# Side-chain replacements in a minibinder against cytidylate kinase

The target was cytidylate kinase from Bacillota.

Target sequence: MMKFNIIHVTGASGSGTTTLAKFICCKYGYTHLDTDDFFWEAIDPPFTVNREITTRQDLMLEAIERAGKCVISGSLTGWGDIFIPRFNLVIYLYTATELRLKRLRNRELQRFGGRILPGGDMHKEHEEFIKWAAAYDTGGVEMRSAELHREWLKQILCPIIELNGNLSCDENLKRIEHNFYLG

Starting binder sequence: MLSEFEVYRIVKRYYDRLKDPDATDEEFKELFRILRRAGASLDDALYAFSGFFPERFREKFESLLQ

Predicted starting complex, target first:
């Protein structure tokens, strides 16, 4: 029986990768490893000093070994490609541009209210942001876009499952379970 | 926790300074620290950087995260 002990959940910003990773961990007893916890030195105040790269790598390797079963979410850019041969399953989570922008607008309206609406003091800048975000999603290989994720996925040696961020975690987990035994 | 709009606003504030070819690696690293201390995840920071500095991100920012 194939074992999926080390799972990496990746996807575009705002796609729900950490949420899905935690959901899997809760359901199946995997340890969640957030790469951001390894990037920074554990000092006070937090987030002031980058850990040295070999230290990040050593700490993450130790955490993977200690966990036995883990789901990794977050960026490995610049330091974590050495873990690619260790992955047993990669989950790529994507959300269509129109839906991502709709979700973005809704969250920001809840947060900023009338300030981002016409007549508000943030309206012009917020509309510039939305245009920027839309252009980013349709950008080519030179931008961090779906194409960059597809290029990264070419390095993956284990099974890859592509999931839709529009779906709930429960629906996405059922899709994983249909193809792979977790446990 | 910062929204994606708030992350955008912070990076945009430094854009004219950081697009200069003479901008130092330490200036970029400091912006990462500013973003993280304000509540942005590393993923959100990298998303914003790739959108503002696409030519530098793939080869330069990965090395700068070292």
């Amino acid at each position: 029986m194939m074992k999926f002990n080390i799972i990496h959940v990746t996807g575009a910003s705002g796609s729900g990768t950490t949420t899905l990773a935690k959901f899997i961990c809760c359901k199946y007893g995997y340890t969640h490893l957030d790469t951001d916890d390894f990037f920074w030195e554990a000092i006070d105040p937090p987030f002031t000093v980058n850990r040295e790269i070999t230290t990040r790598q050593d700490l993450m390797l130790e955490a993977i070994e200690r966990a036995g079963k883990c789901v990794i979410s977050g960026s490995l850019t610049g330091w974590g490609d050495i873990f690619i041969p260790r992955f047993n399953l990669v989950i790529y989570l994507y959300t269509a541009t129109e839906l991502r922008l709709k979700r973005l607008r809704n969250r920001e309206l809840q947060r900023f209210g009338g300030r981002i609406l016409p007549g508000g003091d943030m309206h012009k800048e917020h509309e510039e942001f939305i245009k920027w975000a839309a252009a980013y999603d349709t950008g080519g290989v030179e931008m961090r876009s779906a194409e960059l994720h597809r290029e990264w996925l070419k390095q993956i040696l284990c099974p890859i499952i592509e999931l839709n961020g529009n779906l709930s975690c429960d629906e996405n987990l059922k899709r994983i379970e249909h193809n792979f035994y977790l446990g | 926790m910062l929204s994606e709009f708030e992350v955008y606003r912070i990076v945009k504030r430094y854009y004219d300074r950081l697009k200069d070819p003479d901008a130092t690696d330490e200036e970029f690293k400091e912006l990462f620290r500013i973003l993280r201390r304000a509540g942005a995840s590393l993923d959100d920071a990298l998303y914003a950087f790739s959108g503002f500095f696409p030519e530098r991100f793939r080869e330069k920012f990965e090395s700068l995260l070292q």

All structures and effects on binding described here came from computational prediction, and none was measured in a laboratory.

## The first and fourth helices

The first candidate carried valine in place of the binder's Tyr8 and asparagine in place of Gln66, and was expected to reduce affinity greatly. Tyr8, in the first helix, had rested against the target's Phe129 and Trp132, while the terminal Gln66 touched target Ile53. No reliable complex was obtained with the shorter side chains. Valine may have been too small to span the aromatic pair, but the two effects could not be separated. The starting design remained the parent sequence.

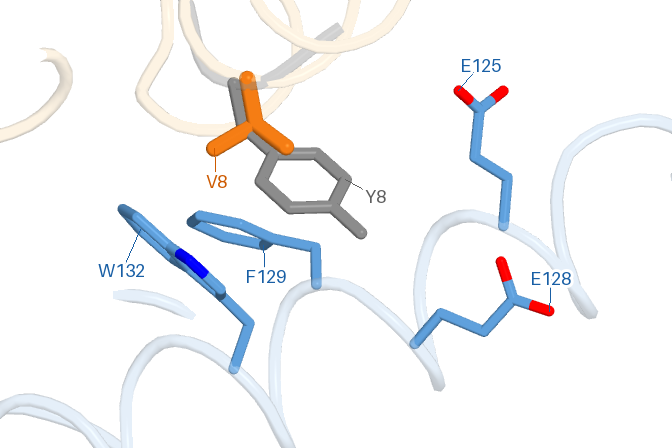
Valine in place of Tyr8, overlaid on the parent pose near target Phe129 and Trp132, with the old side chain gray, the new one orange and target residues blue. In every panel, a dashed line is a polar contact in that particular model; the text follows the consensus of the predictions, so the two can differ.

Leucine in place of Glu4, tyrosine in place of Phe57 and glutamate in place of Phe61 were together expected to enhance affinity. Leu4 kept the glutamate's contacts with target Leu104 and Phe129 and added Trp132, plausibly because a nonpolar side chain suited this hydrophobic patch. In the fourth helix, Tyr57 settled against target Arg144, which phenylalanine had only grazed, and Glu61 reached target Thr77, where Phe61 had lacked a consistent partner. Binder Tyr47 and Leu64 also gained hydrogen bonds. No single replacement could be credited, and all three entered the parent sequence.

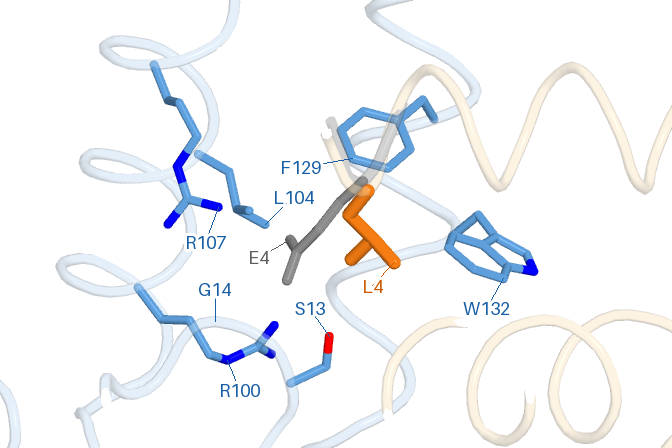
Leucine in place of Glu4, with target Leu104, Phe129 and Trp132.

With phenylalanine in place of Glu6, the next candidate was expected to enhance affinity. The glutamate had formed a salt bridge with target Arg111 and touched Phe112, whereas the ring lay against both. Aromatic rings can associate with arginine as well as with each other, which may have outweighed the loss of the salt bridge and of nearby contacts from binder Ser3, Arg9 and Lys12. Phe6 was carried forward.

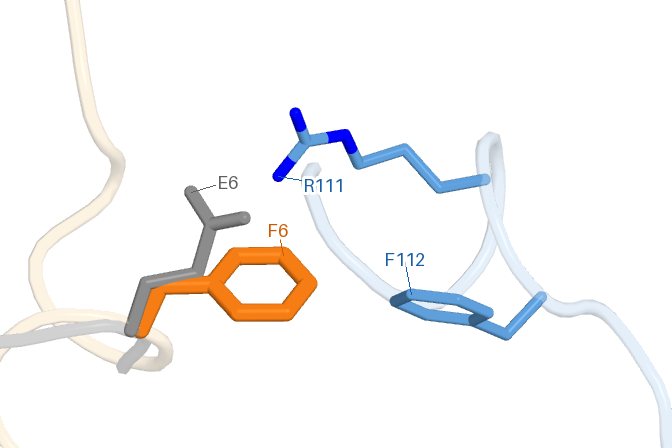
Phenylalanine in place of Glu6, beside target Arg111 and Phe112.

## The second and third helices

Threonine in place of Arg36, combined with asparagine in place of Gly51, was also expected to enhance affinity. In the second helix, Thr36 preserved the arginine's contacts with target Trp40 and Phe47 using a compact, uncharged side chain. In the third, Gly51 had scarcely met target Trp132 and Met143, but asparagine contacted both and donated a hydrogen bond to the Trp132 backbone. This suggested that a gap had been filled, although neither replacement was examined alone. The pair joined the parent sequence.

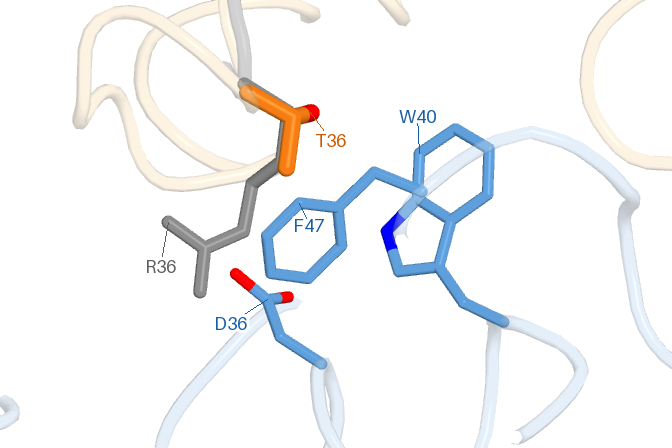
Threonine in place of Arg36, with target Asp36, Trp40 and Phe47.

Phenylalanine in place of the binder's Tyr47 was expected to leave affinity essentially unchanged. This third-helix ring still lay among target Ser13, Trp132, Tyr136, Met143 and Arg144, but without a hydroxyl it lost the hydrogen bonds to the backbone of Ala133 and Tyr136. The ring therefore appeared to matter more than those bonds. The parent sequence kept tyrosine.

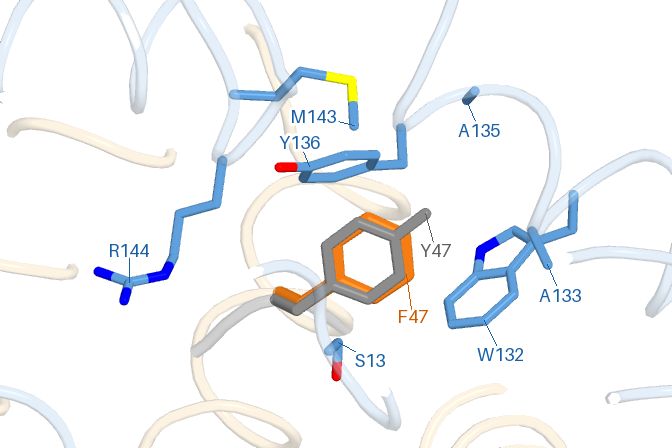
Phenylalanine in place of Tyr47, among target Ser13, Trp132, Tyr136, Met143 and Arg144.

For leucine in place of Arg37 together with valine in place of Tyr47, the expectation was a large reduction in affinity. Arg37 had lain against the target's Phe47, and the binder's Tyr47 had occupied the site just described. The model could not place this candidate with confidence. Removal of the ring was a plausible cause, though loss of the arginine may have contributed, and both replacements were discarded.

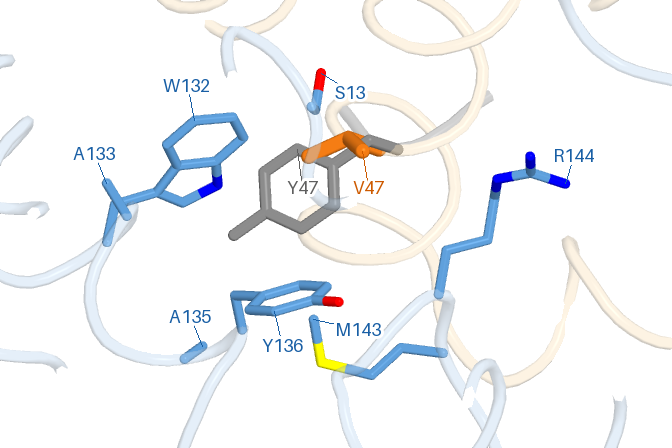
Valine in place of Tyr47, overlaid on the parent pose near target Trp132, Tyr136 and Arg144.

## The fourth helix and the target's loops

Lysine in place of Arg58 was expected to reduce affinity sharply. The arginine had hydrogen bonded from the fourth helix to the backbone of target Val141, and with lysine no dependable binding geometry emerged. Since lysine retains both the positive charge and the ability to donate hydrogen bonds, that contact did not readily explain the result. Arginine was retained.

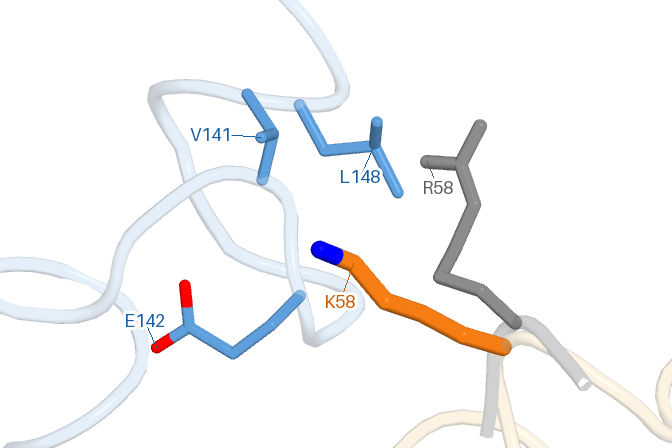
Lysine in place of Arg58, overlaid on the parent pose near target Val141, Glu142 and Leu148.

A steep reduction in affinity was expected from aspartate in place of Glu61. Glutamate had touched target Thr77, whereas the candidate's position on the target was uncertain. Aspartate holds its charge closer to the backbone and favors helices less, either of which may have mattered. Lost contact alone seemed insufficient, because the original Phe61 had made no lasting contact either. Glu61 stayed in the parent sequence.

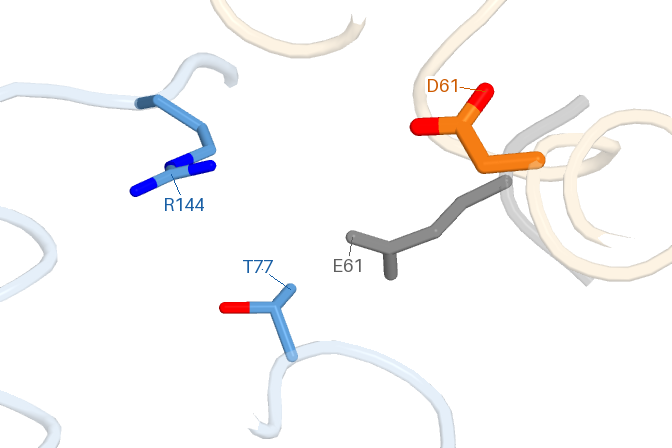
Aspartate in place of Glu61, with target Thr77 and Arg144.

## Contacts across the central and final helices

Leucine in place of Phe32 gave a candidate that was expected to enhance affinity. From the second helix, phenylalanine had only brushed target Trp40, while leucine nestled against both Phe39 and Trp40. The smaller, more flexible side chain probably fitted this aromatic surface more closely, even though binder Leu42 gave up contacts with target Asp36 and Trp40. This candidate became the parent sequence.

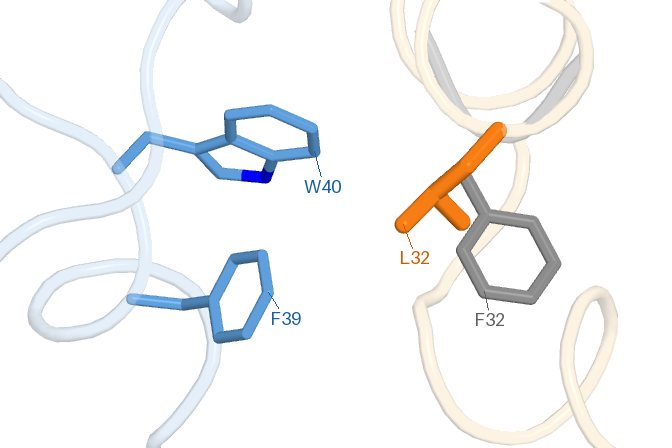
Leucine in place of Phe32, beside target Phe39 and Trp40.

Isoleucine in place of the binder's Tyr47 was expected to reduce affinity substantially. It still touched target Ser13 and Arg144, but lost Trp132, Tyr136, Met143 and the backbone hydrogen bonds. Binder Asp43 gained a hydrogen bond to target Ser75, while binder Met1 and Ser3 released target Arg107. Taken with the phenylalanine and valine candidates, this suggested that the site needed the reach and flat face of a ring, beyond mere hydrophobicity. Tyrosine remained.

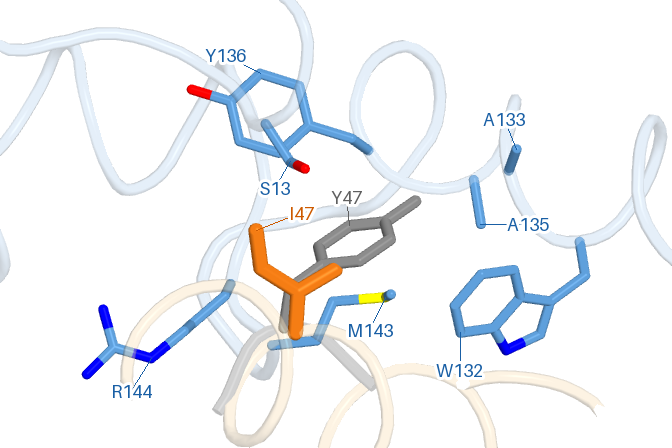
Isoleucine in place of Tyr47, among target Ser13, Trp132, Tyr136, Met143 and Arg144.

Lysine in place of Arg58 was then examined in the parent sequence containing Leu32, where it was expected to have little effect on affinity. Like arginine, it hydrogen bonded to the backbone of target Val141 and lay against Glu142. Arginine was thus not indispensable, and the earlier result may have reflected the different background or uncertainty in the prediction. The replacement was not adopted.

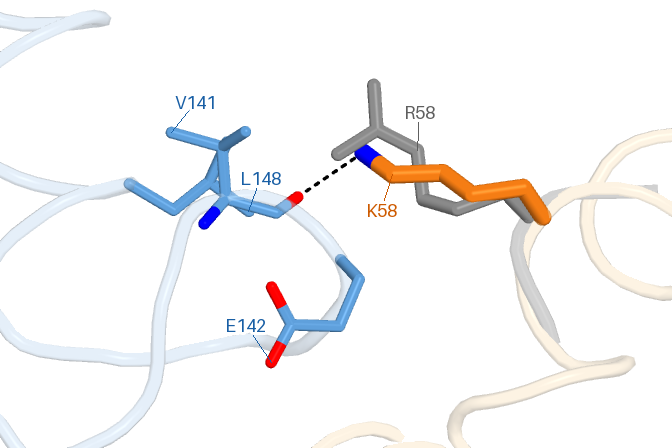
Lysine in place of Arg58, near target Val141, Glu142 and Leu148.

## The amino terminus and the second helix

Glutamate in place of Phe6 restored the starting residue and was expected to reduce affinity greatly. The ring that had covered target Arg111 and Phe112 was gone, and no trustworthy complex was found. The direction agreed with the earlier preference for phenylalanine, but the severity was unexplained, since earlier designs had bound in the model with Glu6. Phe6 was kept.

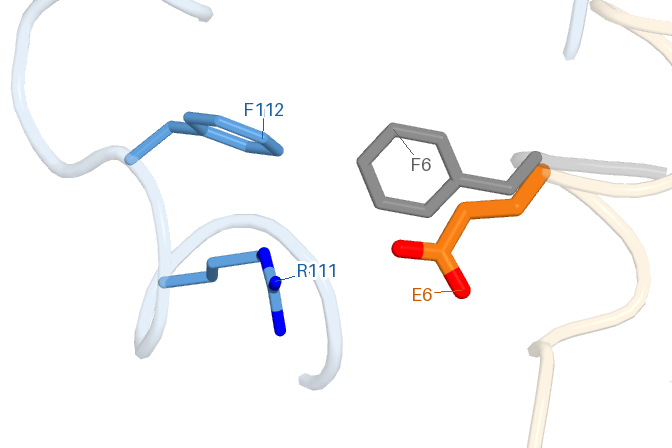
Glutamate in place of Phe6, overlaid on the parent pose near target Arg111 and Phe112.

With glutamine in place of Arg37, a large reduction in affinity was expected. The arginine had lain along target Phe47 and hydrogen bonded to its backbone and to Thr48. The candidate could not be positioned reliably, perhaps because a shorter, neutral side chain could not reproduce this grip on the loop. Leucine at this position may have shared that limitation. The parent sequence was unchanged.

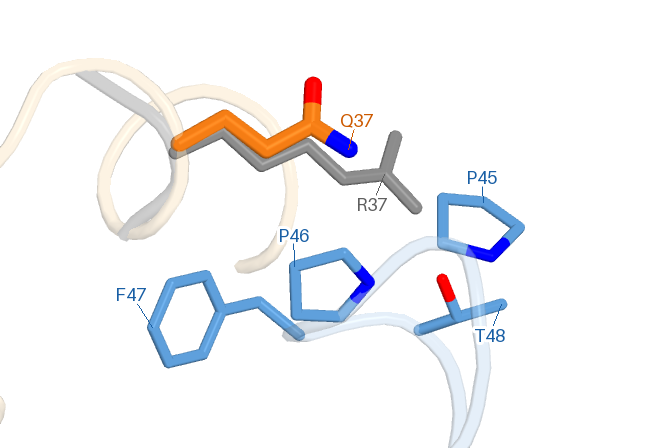
Glutamine in place of Arg37, overlaid on the parent pose near target Pro46, Phe47 and Thr48.

Arginine in place of Ser3 and methionine in place of Phe5 were jointly expected to reduce affinity severely. Ser3, just before the first helix, had touched target Arg107 and hydrogen bonded to Glu108. Phe5 had sat among target Glu108, Phe112, Met122, Glu125, His126 and Phe129. No well-defined complex resulted. Repulsion between Arg3 and target Arg107 or poorer filling by methionine could have been responsible, and neither replacement was retained.

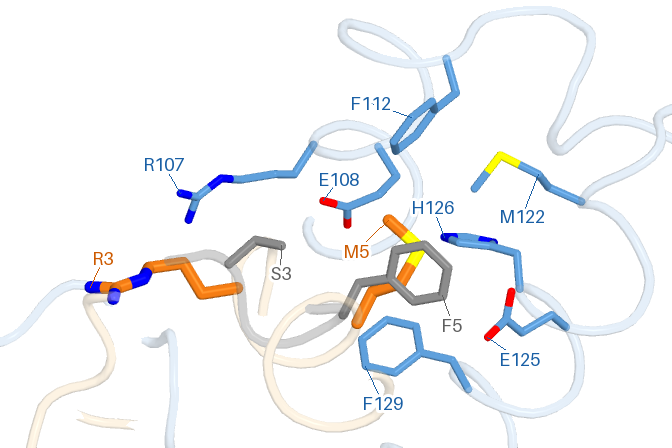
Arginine in place of Ser3 and methionine in place of Phe5, overlaid on the parent pose near target Arg107, Glu108, Phe112 and Phe129.

Glutamine in place of Phe5, introduced alone, was likewise expected to reduce affinity greatly. The pocket between target Phe112, Met122, His126 and Phe129 lost its aromatic occupant, and the binder's placement became uncertain. A polar amide was probably a poor match for these largely nonpolar walls. Phe5 was preserved.

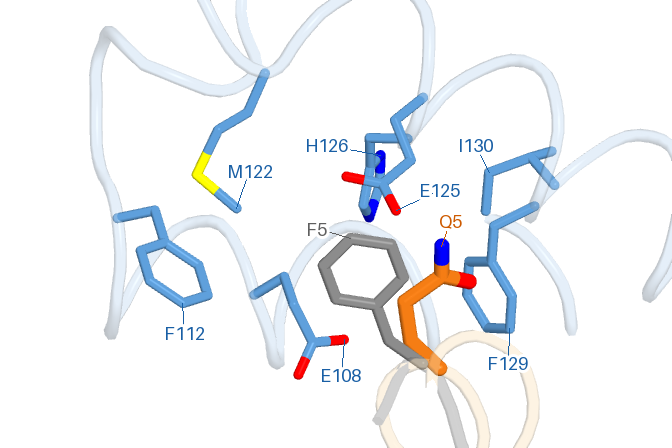
Glutamine in place of Phe5, overlaid on the parent pose near target Phe112, Met122, His126 and Phe129.

The next candidate combined tyrosine in place of Phe6, isoleucine in place of Thr36 and tryptophan in place of Phe52, and was expected to reduce affinity considerably. Tyr6 kept target Phe112 but lost Arg111. Ile36 still met target Trp40 and Phe47, and Trp52, in the third helix, still met target Trp132, so the added bulk gained no new partners. Binder Met1, Leu32 and Arg37 also lost contacts. The larger side chains may have unsettled the fit, although none could be singled out, and the parent sequence stood.

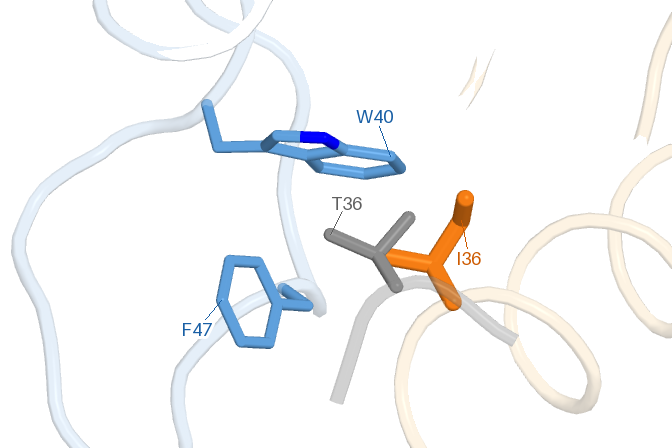
Isoleucine in place of Thr36, beside target Trp40 and Phe47.

A pronounced reduction in affinity was expected for tryptophan in place of Phe6. Whereas phenylalanine had fitted against target Arg111 and Phe112, the larger ring yielded no convincing arrangement of the two proteins. Aromatic character alone was apparently insufficient, and size may have been limiting, as the tyrosine candidate also allowed. The replacement was set aside.

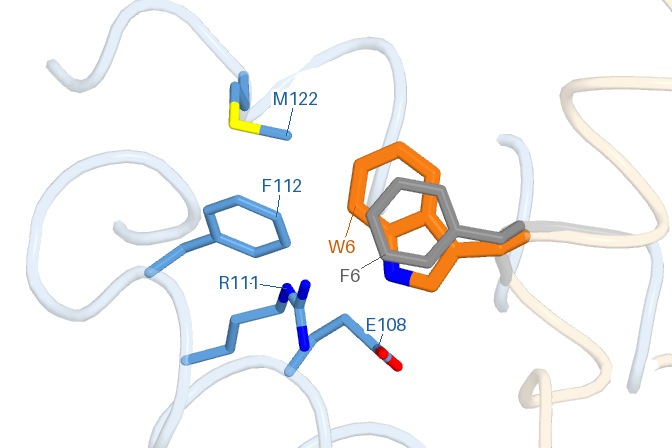
Tryptophan in place of Phe6, overlaid on the parent pose near target Glu108, Arg111, Phe112 and Met122.

Lysine in place of Phe5 was expected to reduce affinity drastically. Although target Glu108 and Glu125 bordered the phenylalanine's pocket and might have attracted a positive charge, no credible complex formed. As with methionine and glutamine, a flexible chain seemed unable to substitute for the ring between target Phe112 and Phe129. The parent sequence again kept Phe5.

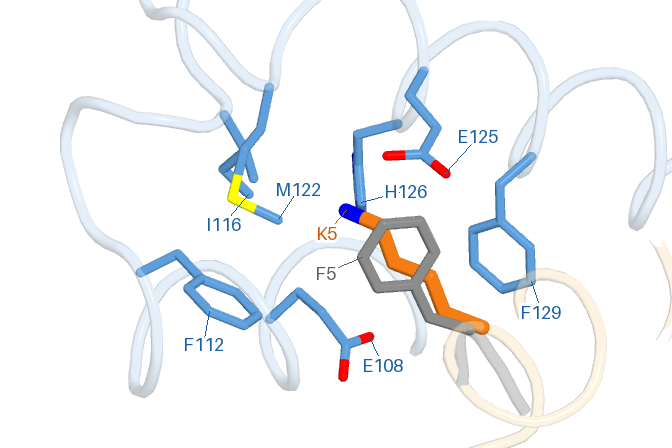
Lysine in place of Phe5, overlaid on the parent pose near target Glu108, Phe112, Glu125 and Phe129.

## The interface as a whole

The best design was the candidate that introduced Leu32, which also carried Leu4, Phe6, Thr36, Asn51, Tyr57 and Glu61. Its interface was predicted with confidence, and its expected affinity was far above that of the starting design.

Final binder sequence: MLSLFFVYRIVKRYYDRLKDPDATDEEFKELLRILTRAGASLDDALYAFSNFFPERYREKEESLLQ

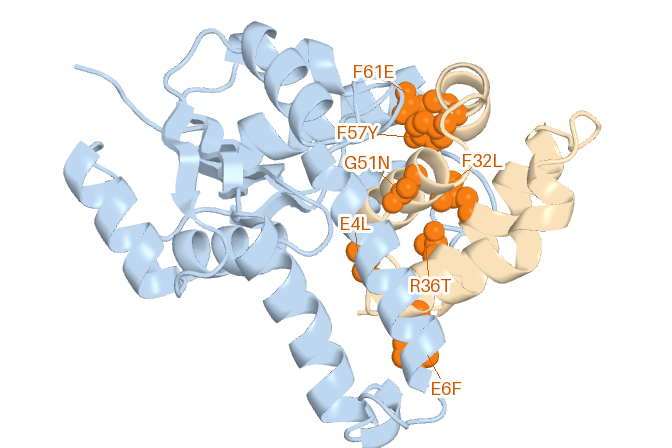
The final complex, with the target pale blue, the binder pale orange and side chains that differ from the start shown as orange spheres.

The predictions favored a binder that met the target's aromatic patches with closely fitting side chains. The clearest preferences were phenylalanine at binder position 5, between target Phe112 and Phe129; phenylalanine at 6, against target Arg111 and Phe112; and tyrosine or phenylalanine at 47, beside target Trp132 and Tyr136. Leucine was preferred at 32, against target Phe39 and Trp40. Leu4, Tyr8, Thr36, Asn51 and Tyr57 also lined the binder's interface, although their evidence came only from combined replacements.

Along the target's loops, the predictions favored long, charged side chains: arginine at binder position 37, glutamate at 61, which formed a salt bridge with target Arg144 in the final model, and arginine at 58, where lysine was tolerated in only one background. They disfavored polar or charged residues at 5, glutamate or tryptophan at 6, branched aliphatic residues at 47, and shorter side chains at 37 and 61.